Substitutions in a nanobody against FapD

The target is the peptidase C39 domain of FapD, a probable functional amyloid protease from Pseudomonas fluorescens.

Target sequence: QKTDFSCGAAALATILRQAYWLDVDEEHVIKGMLVNADQDLVRTQGFSMLDMKRYLESIGMRARGYKIGPDTLLTVKIPVVVLVEIRGYKHFVVMQRAEKDWVYIGDPVLGNKRLSRDDFLAGWNGIVFAV

Starting nanobody, numbered sequentially along the chain: QVQLVESGGGLVQPGGSLRLSCVASGFTFSRSPSIILGWFRQAPGKEREGLSLISDAGGPDTSYSDSVKGRFTISRDNAKNTVYLQMNSLKPEDTAVYYCVAFEIGKGRFDSYWGQGTQVTVSS

A model of the two together, with the target as the first chain:
């Protein structure tokens, strides 16, 4: 599996800019996460949700990952970060909303798109990361 | 072939200052906007901790850990392929080996390059 090492930072920067009106970009978030990250794990697995949580706490924000089922996903009413496998890459994207047949995501590289429910669930580990 | 060499460490009294330098060879800082430079340290018996990172043109692109914010300043001189750490108001707790680091991050790529380290000792 290939790893997109910067996608978590891009997803966080999107939420921080759009929902919280903070003047941050992807590179700022990368530097913030690298300061406390386990470098060997980043090399082999990329940034983790723990890396994202530590960064957000360092700037005075709270964040939490929730393990949820597919039906509970339909009840999520705020943008969240999810880890999904898309085209052979596991990477973090912003999930904007989930509907019965489709999940709508914001991908920092590919833009806004939708995935069928089955495709999303096949690549998703069941965790949403709420800021 | 990439090498990072630190200098400027030594013994200093509490409240004193030191300036660390790190010279890179095998690549040029200004050629790659994906290069992130910085400083980590490791005290005896503790995990390595990050102190400060800088990317591209400096200025607002810096990050500092809470333990050194306000006392340490990172900077770079692209013409000299050198990154600096100005350390002020030093405390005995700052005693550690200080490492220069360069990160190169992209899709499918994570490379880190580390110097050999330079000892800083803050003691009466």
């Amino acid at each position: 599996q290939k790893t997109d090492f910067s996608c978590g930072a891009a997803a966080l920067a999107t939420i921080l800019r759009q929902a919280y009106w903070l003047d941050v970009d992807e590179e700022h978030v990368i530097k913030g996460m690298l300061v406390n990250a386990d470098q060997d794990l980043v090399r082999t697995q990329g940034f983790s949700m723990l890396d994202m949580k530590r960064y957000l706490e360092s700037i005075g924000m709270r964040a939490r990952g929730y393990k949820i089922g597919p039906d509970t996903l339909l009840t999520v009413k705020i943008p969240v970060v999810v880890l999904v496998e898309i085209r052979g890459y596991k990477h973090f994207v912003v999930m904007q909303r989930a509907e019965k047949d489709w999940v709508y995501i914001g991908d920092p590289v590919l833009g806004n798109k939708r995935l069928s429910r089955d495709d999303f669930l096949a690549g998703w580990n069941g965790i949403v990361f709420a800021v | 072939q990439v090498q990072l060499v630190e200098s400027g460490g030594g013994l200093v009294q509490p409240g004193g200052s030191l300036r660390l330098s790190c010279v890179a060879s095998g690549f040029t800082f200004s050629r790659s906007p994906s290069i992130i430079l910085g400083w980590f340290r490791q005290a005896p018996g503790k995990e390595r901790e990050g102190l400060s990172l800088i990317s591209d043109a400096g200025g607002p692109d810096t990050s500092y850990s809470d333990s050194v914010k306000g006392r340490f300043t990172i900077s770079r001189d692209n013409a000299k392929n050198t990154v600096y750490l100005q350390m002020n108001s030093l405390k005995p707790e700052d005693t550690a080996v200080y490492y220069c680091v360069a990160f190169e991050i992209g899709k499918g790529r994570f490379d880190s390059y580390w110097g050999q380290g330079t000892q800083v000792t803050v003691s009466s």

All structures and binding effects here are predicted from computer models, not measured.

1. In the starting baseline, binder Ile36 and Asp61 rest against target Lys31, and binder Asp56 grazes target Glu27. What do Ile36 to Glu, Asp56 to Tyr and Asp61 to Val do to binding? Prediction: it becomes much weaker. No reliable pose emerges, and no single substitution can be blamed.

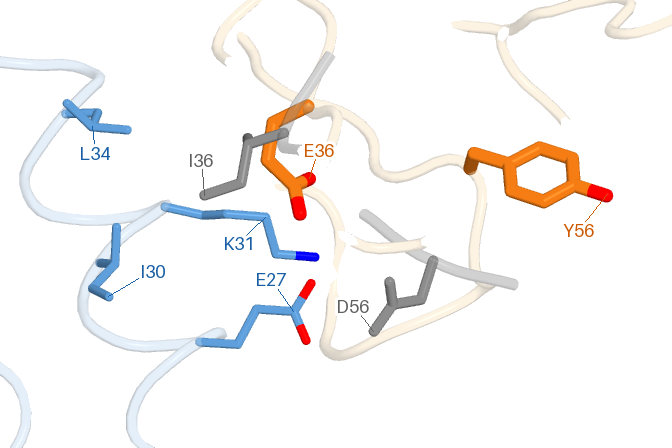
Ile36 to Glu and Asp56 to Tyr, old side chains gray and new orange, with target Glu27 and Lys31 in blue. In every panel, a dashed line is a polar contact in that particular model; the text follows the consensus of the predictions, so the two can differ.

2. Binder Asp56 and Asp61 sit as before, Arg109 brushes target Phe5, and binder Asp111 has no steady contact. Do Asp56 to Thr, Asp61 to Asn, Arg109 to Leu and Asp111 to Arg help or hurt? Prediction: they are roughly neutral, so the baseline stays. Asn61 meets target His28 and hydrogen-bonds to Lys31, perhaps offsetting packing lost elsewhere.

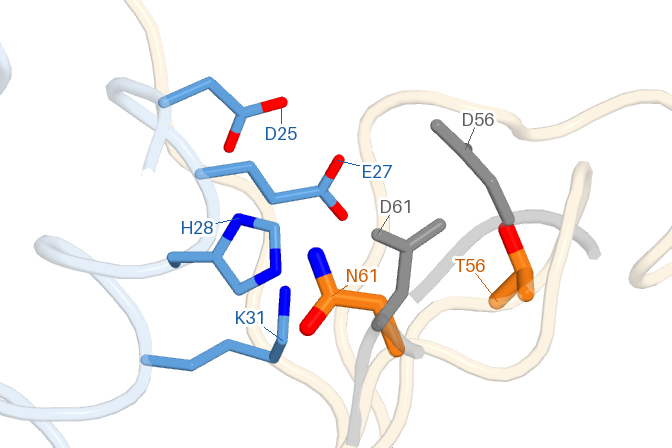
Asp61 to Asn and Asp56 to Thr, with target Glu27, His28 and Lys31.

3. Binder Phe110 contacts target Phe5, Val42 and Arg43, while binder Pro33, Ile54 and Arg109 skim the surface. How do Pro33 to Ala, Ile54 to Asp, Arg109 to Lys and Phe110 to Leu alter the interaction? Prediction: it is enhanced, and this design becomes the baseline. Leu110 keeps only target Phe5, so the contacts do not explain the gain.

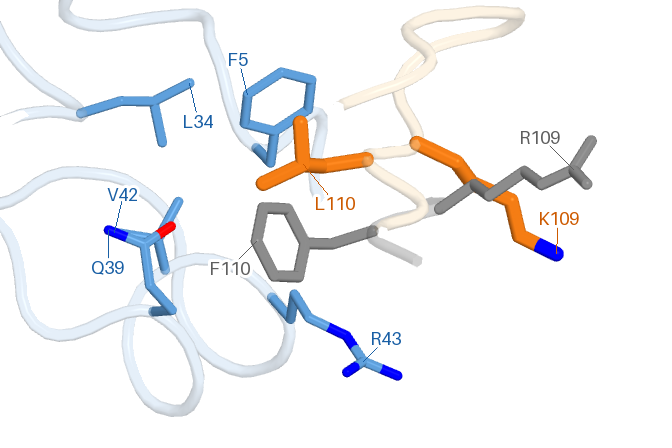
Phe110 to Leu and Arg109 to Lys, with target Phe5, Val42 and Arg43.

4. Binder Leu110 lies against target Phe5. Is Leu110 to Phe alone likely to hurt? Prediction: yes, it hurts. The pose becomes uncertain, but this reversal suggests that the smaller, branched leucine fits better and contributes to the previous gain.

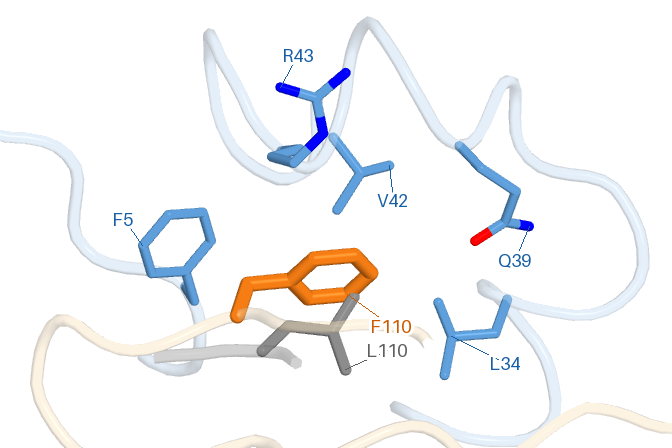
Leu110 to Phe, with target Phe5, Leu34 and Val42.

5. At that same contact with target Phe5, does Leu110 to Asp make the binder stickier? Prediction: no, far less sticky. There is no dependable pose; burying a carboxylate against a hydrophobic patch is probably costly.

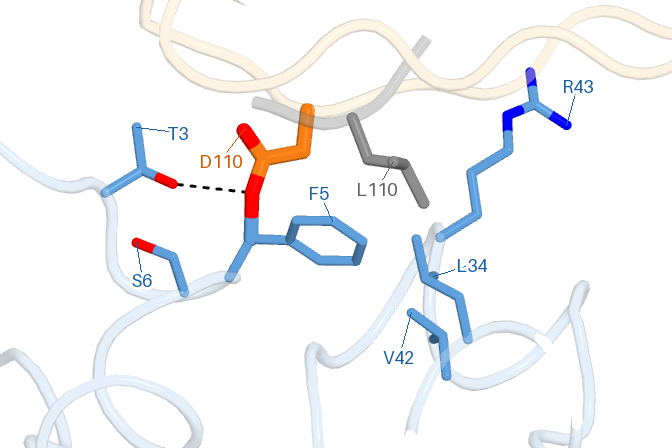
Leu110 to Asp, with target Phe5, Val42 and Arg43.

6. Binder Ala33 and Ala57 lack steady contacts, while Pro60 and Lys109 graze target His28 and Phe5, respectively. Do Ala33 to Thr, Ala57 to Gly, Pro60 to Ser and Lys109 to Ser qualify as an improvement? Prediction: no, binding drops sharply. No pose is settled, and such faint contacts explain little. Adding glycine and removing proline may loosen CDR2, the second binding loop.

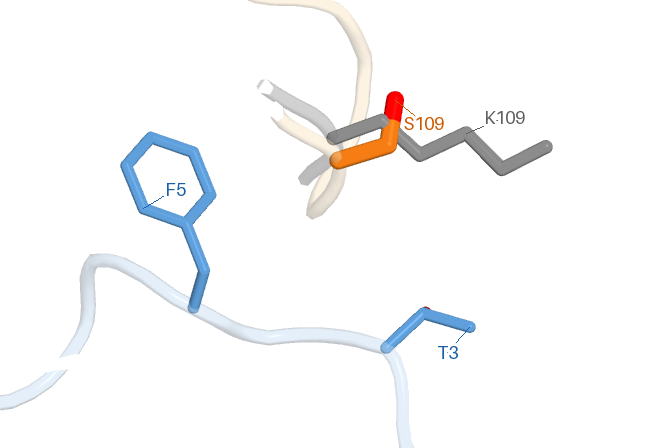
Lys109 to Ser, with target Thr3 and Phe5.

7. Binder Asp61 forms a salt bridge with target Lys31, and binder Ile105 leans on target Phe5 and Ile30. Binder Ser55 and Lys109 touch only lightly. What follows from Ser55 to Thr, Asp61 to Tyr, Ile105 to Leu and Lys109 to Asn? Prediction: binding becomes much weaker. Losing the charge pair is a plausible cause, with no trustworthy pose to confirm it.

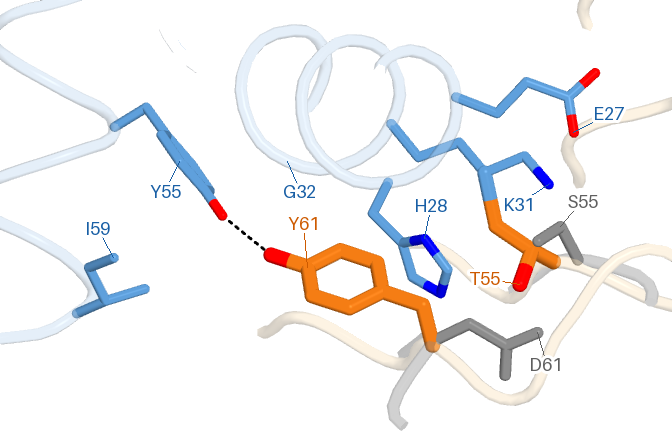
Asp61 to Tyr and Ser55 to Thr, with target Glu27, His28 and Lys31.

8. Binder Ile36 presses on target Lys31, while binder Asp54, Ala57 and Pro60 make little or no contact. Do Ile36 to Glu, Asp54 to Phe, Ala57 to Lys and Pro60 to Leu help or hurt? Prediction: they hurt badly. The binder cannot be placed reliably. Glu36, shared with design 1, is a suspect.

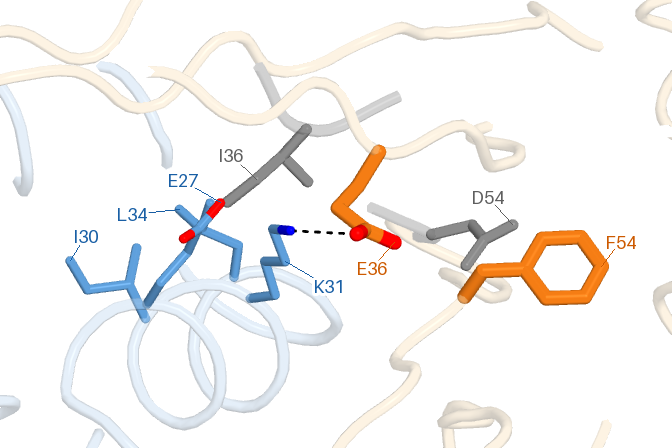
Ile36 to Glu and Asp54 to Phe, with target Glu27 and Lys31.

9. Binder Asp61 pairs with target Lys31, and binder Ser55 and Ser112 make glancing contacts. How do Ser55 to Lys, Asp61 to Tyr and Ser112 to Thr alter the interaction? Prediction: it is greatly diminished. The pose is unresolved, but removing an acid and adding a positive charge near target Lys31 is probably unfavorable.

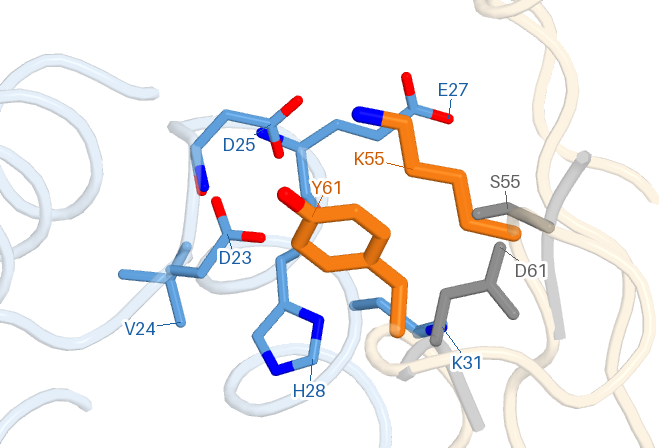
Asp61 to Tyr and Ser55 to Lys, overlaid on the baseline pose, with target Glu27, His28 and Lys31.

10. Binder Asp54 and Lys109 brush target Lys31 and Phe5, respectively, and binder Asp56 has no regular partner. Are Asp54 to Ile, Asp56 to Ala and Lys109 to Arg likely to hurt? Prediction: no, they should help, and this becomes the baseline. The new side chains still make little or no contact, but binder Ser63 gains a hydrogen bond to the target's Lys31 backbone. Shedding two acids may ease repulsion from target Glu27.

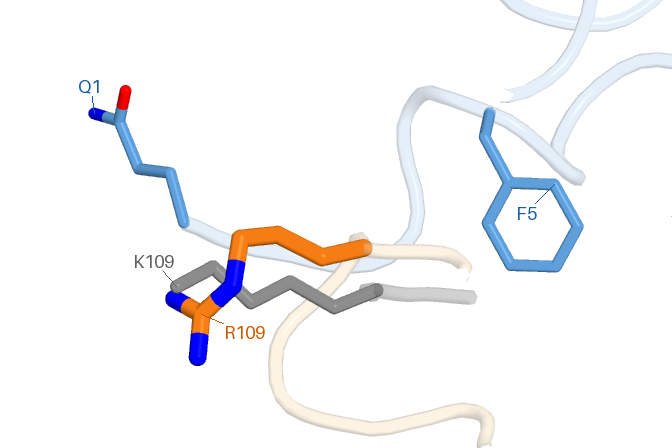
Lys109 to Arg, with target Gln1 and Phe5.

11. Binder Leu53 covers target Lys31, Leu34 and Val35, and binder Leu110 covers target Phe5, Leu34 and Val42. Binder Gly108 and Arg109 skim the target's N-terminal loop. Do Leu53 to Tyr, Gly108 to Ile, Arg109 to Leu and Leu110 to Tyr make the binder stickier? Prediction: no, about equally sticky, so the baseline stays. The pose shifts, perhaps to accommodate the bulk: Tyr53 hydrogen-bonds to target Gln39, and Tyr110 lies against target Phe5, Ser6 and Ile30.

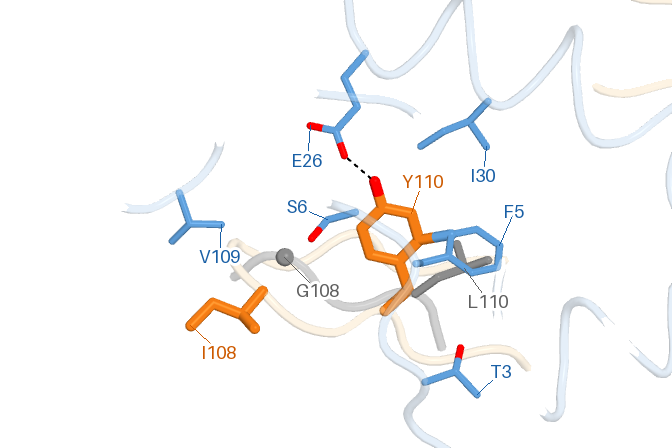
Leu110 to Tyr and Gly108 to Ile, the old binder overlaid on the new pose, with target Phe5, Ile30 and Val109.

12. Binder Asp61 bonds with target His28 and Lys31, while binder Thr62, Lys107 and Gly108 make marginal contacts. Do Asp61 to Trp, Thr62 to Glu, Lys107 to Asn and Gly108 to Trp qualify as an improvement? Prediction: no, binding falls steeply. No clear pose forms. Tryptophan cannot replace the salt bridge, and two large rings may crowd the interface.

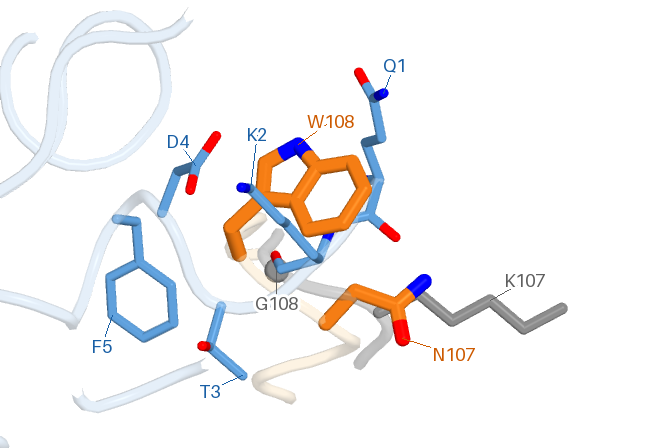
Gly108 to Trp and Lys107 to Asn, overlaid on the baseline pose, with target Lys2, Thr3 and Phe5.

13. Binder Glu104, in CDR3, has no lasting target contact. What does Glu104 to Asp do to binding? Prediction: it becomes stronger, giving a new baseline. Asp104 also lacks a steady partner, so the shorter side chain probably acts through loop shape. Binder Leu110 and Trp114 gain contacts with target Arg43 and Gln39, respectively, while binder Phe40 and Ile105 lose theirs with target Gln39 and Ile30.

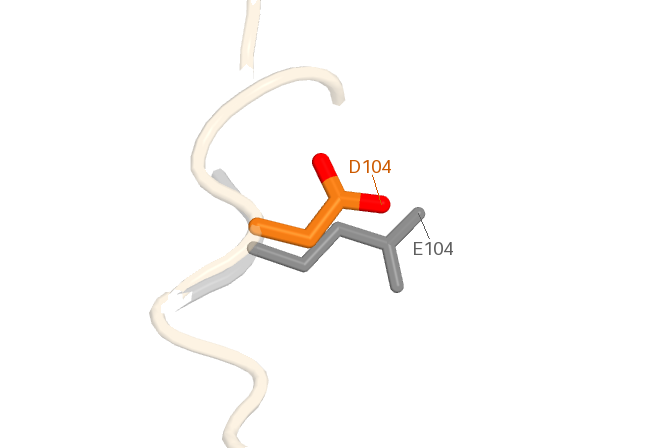
Glu104 to Asp, with no target residue near enough to draw.

14. Binder Ser55 and Asp61 bond to the target helix bearing Glu27, His28 and Lys31, which binder Ile54 grazes. Binder Gly108 shares a backbone hydrogen bond with target Phe5. Do Ile54 to Asn, Ser55 to Arg, Asp61 to Glu and Gly108 to Asn help or hurt? Prediction: they hurt badly. Arg55 gains a salt bridge to target Glu27, apparently too little to compensate as Glu61 disengages and the backbone bond disappears.

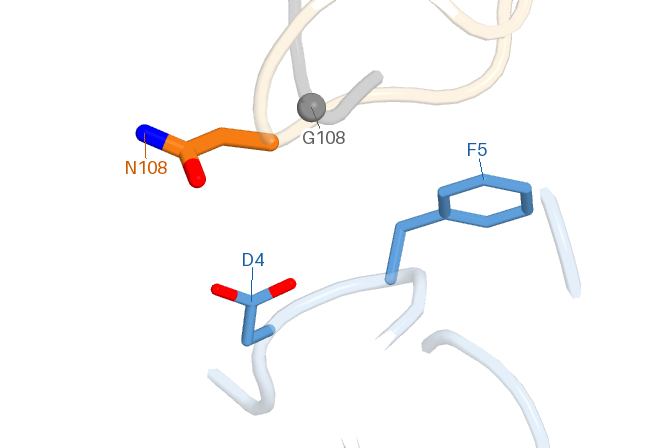
Gly108 to Asn, with target Asp4 and Phe5.

15. Binder Ser55 hydrogen-bonds to target Glu27 and Lys31. How does Ser55 to Gln alter the interaction? Prediction: it is diminished. Gln55 keeps only the Lys31 bond, and binder Gly108 loses its bond to target Phe5, suggesting that the longer side chain nudges the binder out of place.

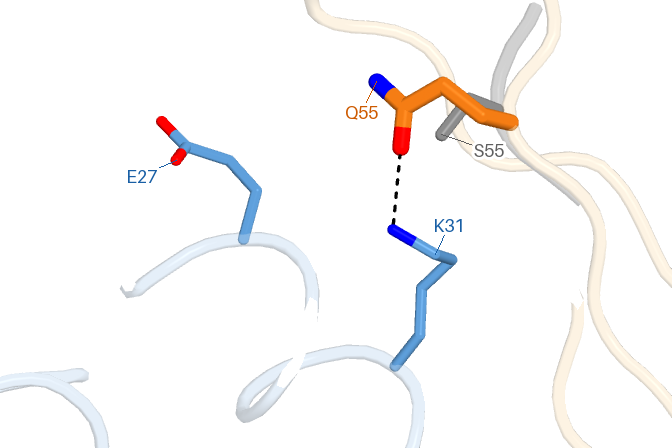
Ser55 to Gln, with target Glu27 and Lys31.

16. Binder Ser55 and Asp61 hold the target helix, and binder Gly108 holds target Phe5. Are Ser55 to Arg, Asp61 to Trp and Gly108 to Phe likely to hurt? Prediction: yes, severely. No convincing pose remains, probably because bulky residues disrupt these close polar contacts.

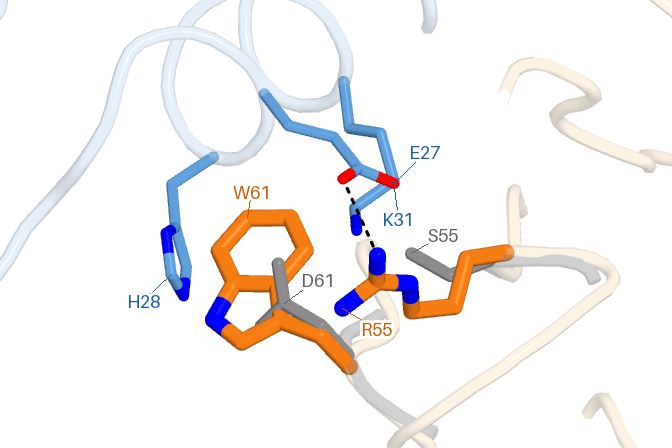
Asp61 to Trp and Ser55 to Arg, with target Glu27, His28 and Lys31.

17. Binder Ile36 rests on target Glu27 and Lys31. Does Ile36 to Glu alone make the binder stickier? Prediction: no, far less sticky. Glu36 forms a salt bridge with target Lys31 but sits near the like-charged Glu27, and binder Ser55 and Gly108 lose their hydrogen bonds. Repulsion probably outweighs the new pairing and may also contribute in designs 1 and 8.

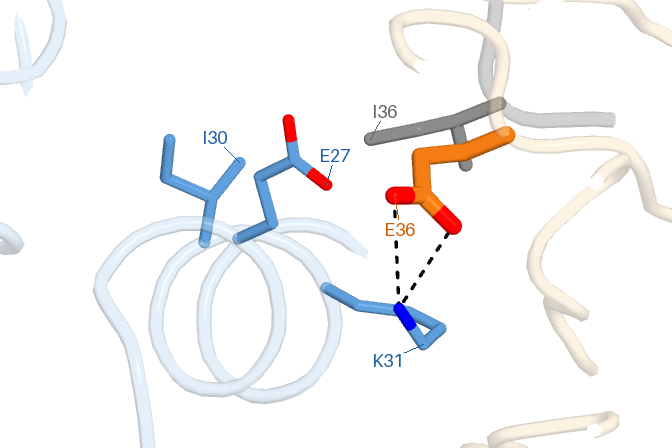
Ile36 to Glu, with target Glu27, Ile30 and Lys31.

Design 13 is best overall, predicted to bind far better than the start, with moderate confidence in its modelled interface. It carries Pro33 to Ala, Asp56 to Ala, Glu104 to Asp and Phe110 to Leu.

Final sequence: QVQLVESGGGLVQPGGSLRLSCVASGFTFSRSASIILGWFRQAPGKEREGLSLISAAGGPDTSYSDSVKGRFTISRDNAKNTVYLQMNSLKPEDTAVYYCVAFDIGKGRLDSYWGQGTQVTVSS

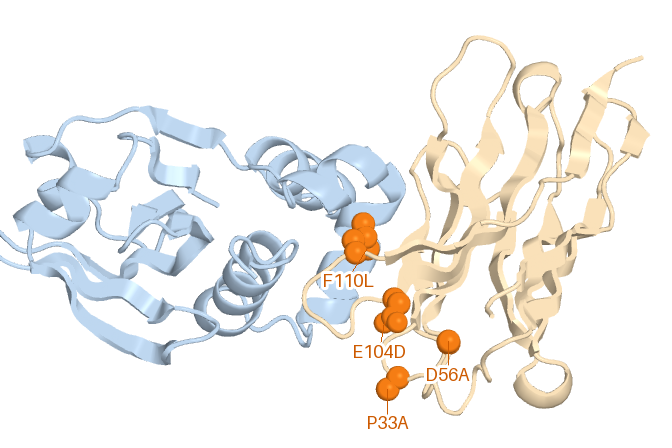
The final complex, target pale blue and binder pale orange, with side chains that differ from the start as orange spheres.

Around target Glu27, His28 and Lys31, the predictions favor a binder with hydrophobic Ile36, small polar Ser55 and short acidic Asp61. Position 61 is never varied alone, and Asn appears tolerated there. Binder Leu53, Ser63, Phe103 and Trp114 extend the contact from target Lys31 to Gln39. In CDR3, the predictions favor Leu110 on the hydrophobic patch of target Phe5, Leu34 and Val42, supported by binder Asp104 and probably by Gly108, whose backbone meets the target's.

They disfavor acids at binder positions 36 and 110, Phe at 110, longer side chains at 55 and, less certainly, bulk at 61. A new salt bridge is not expected to pay when it costs the hydrogen bonds around it.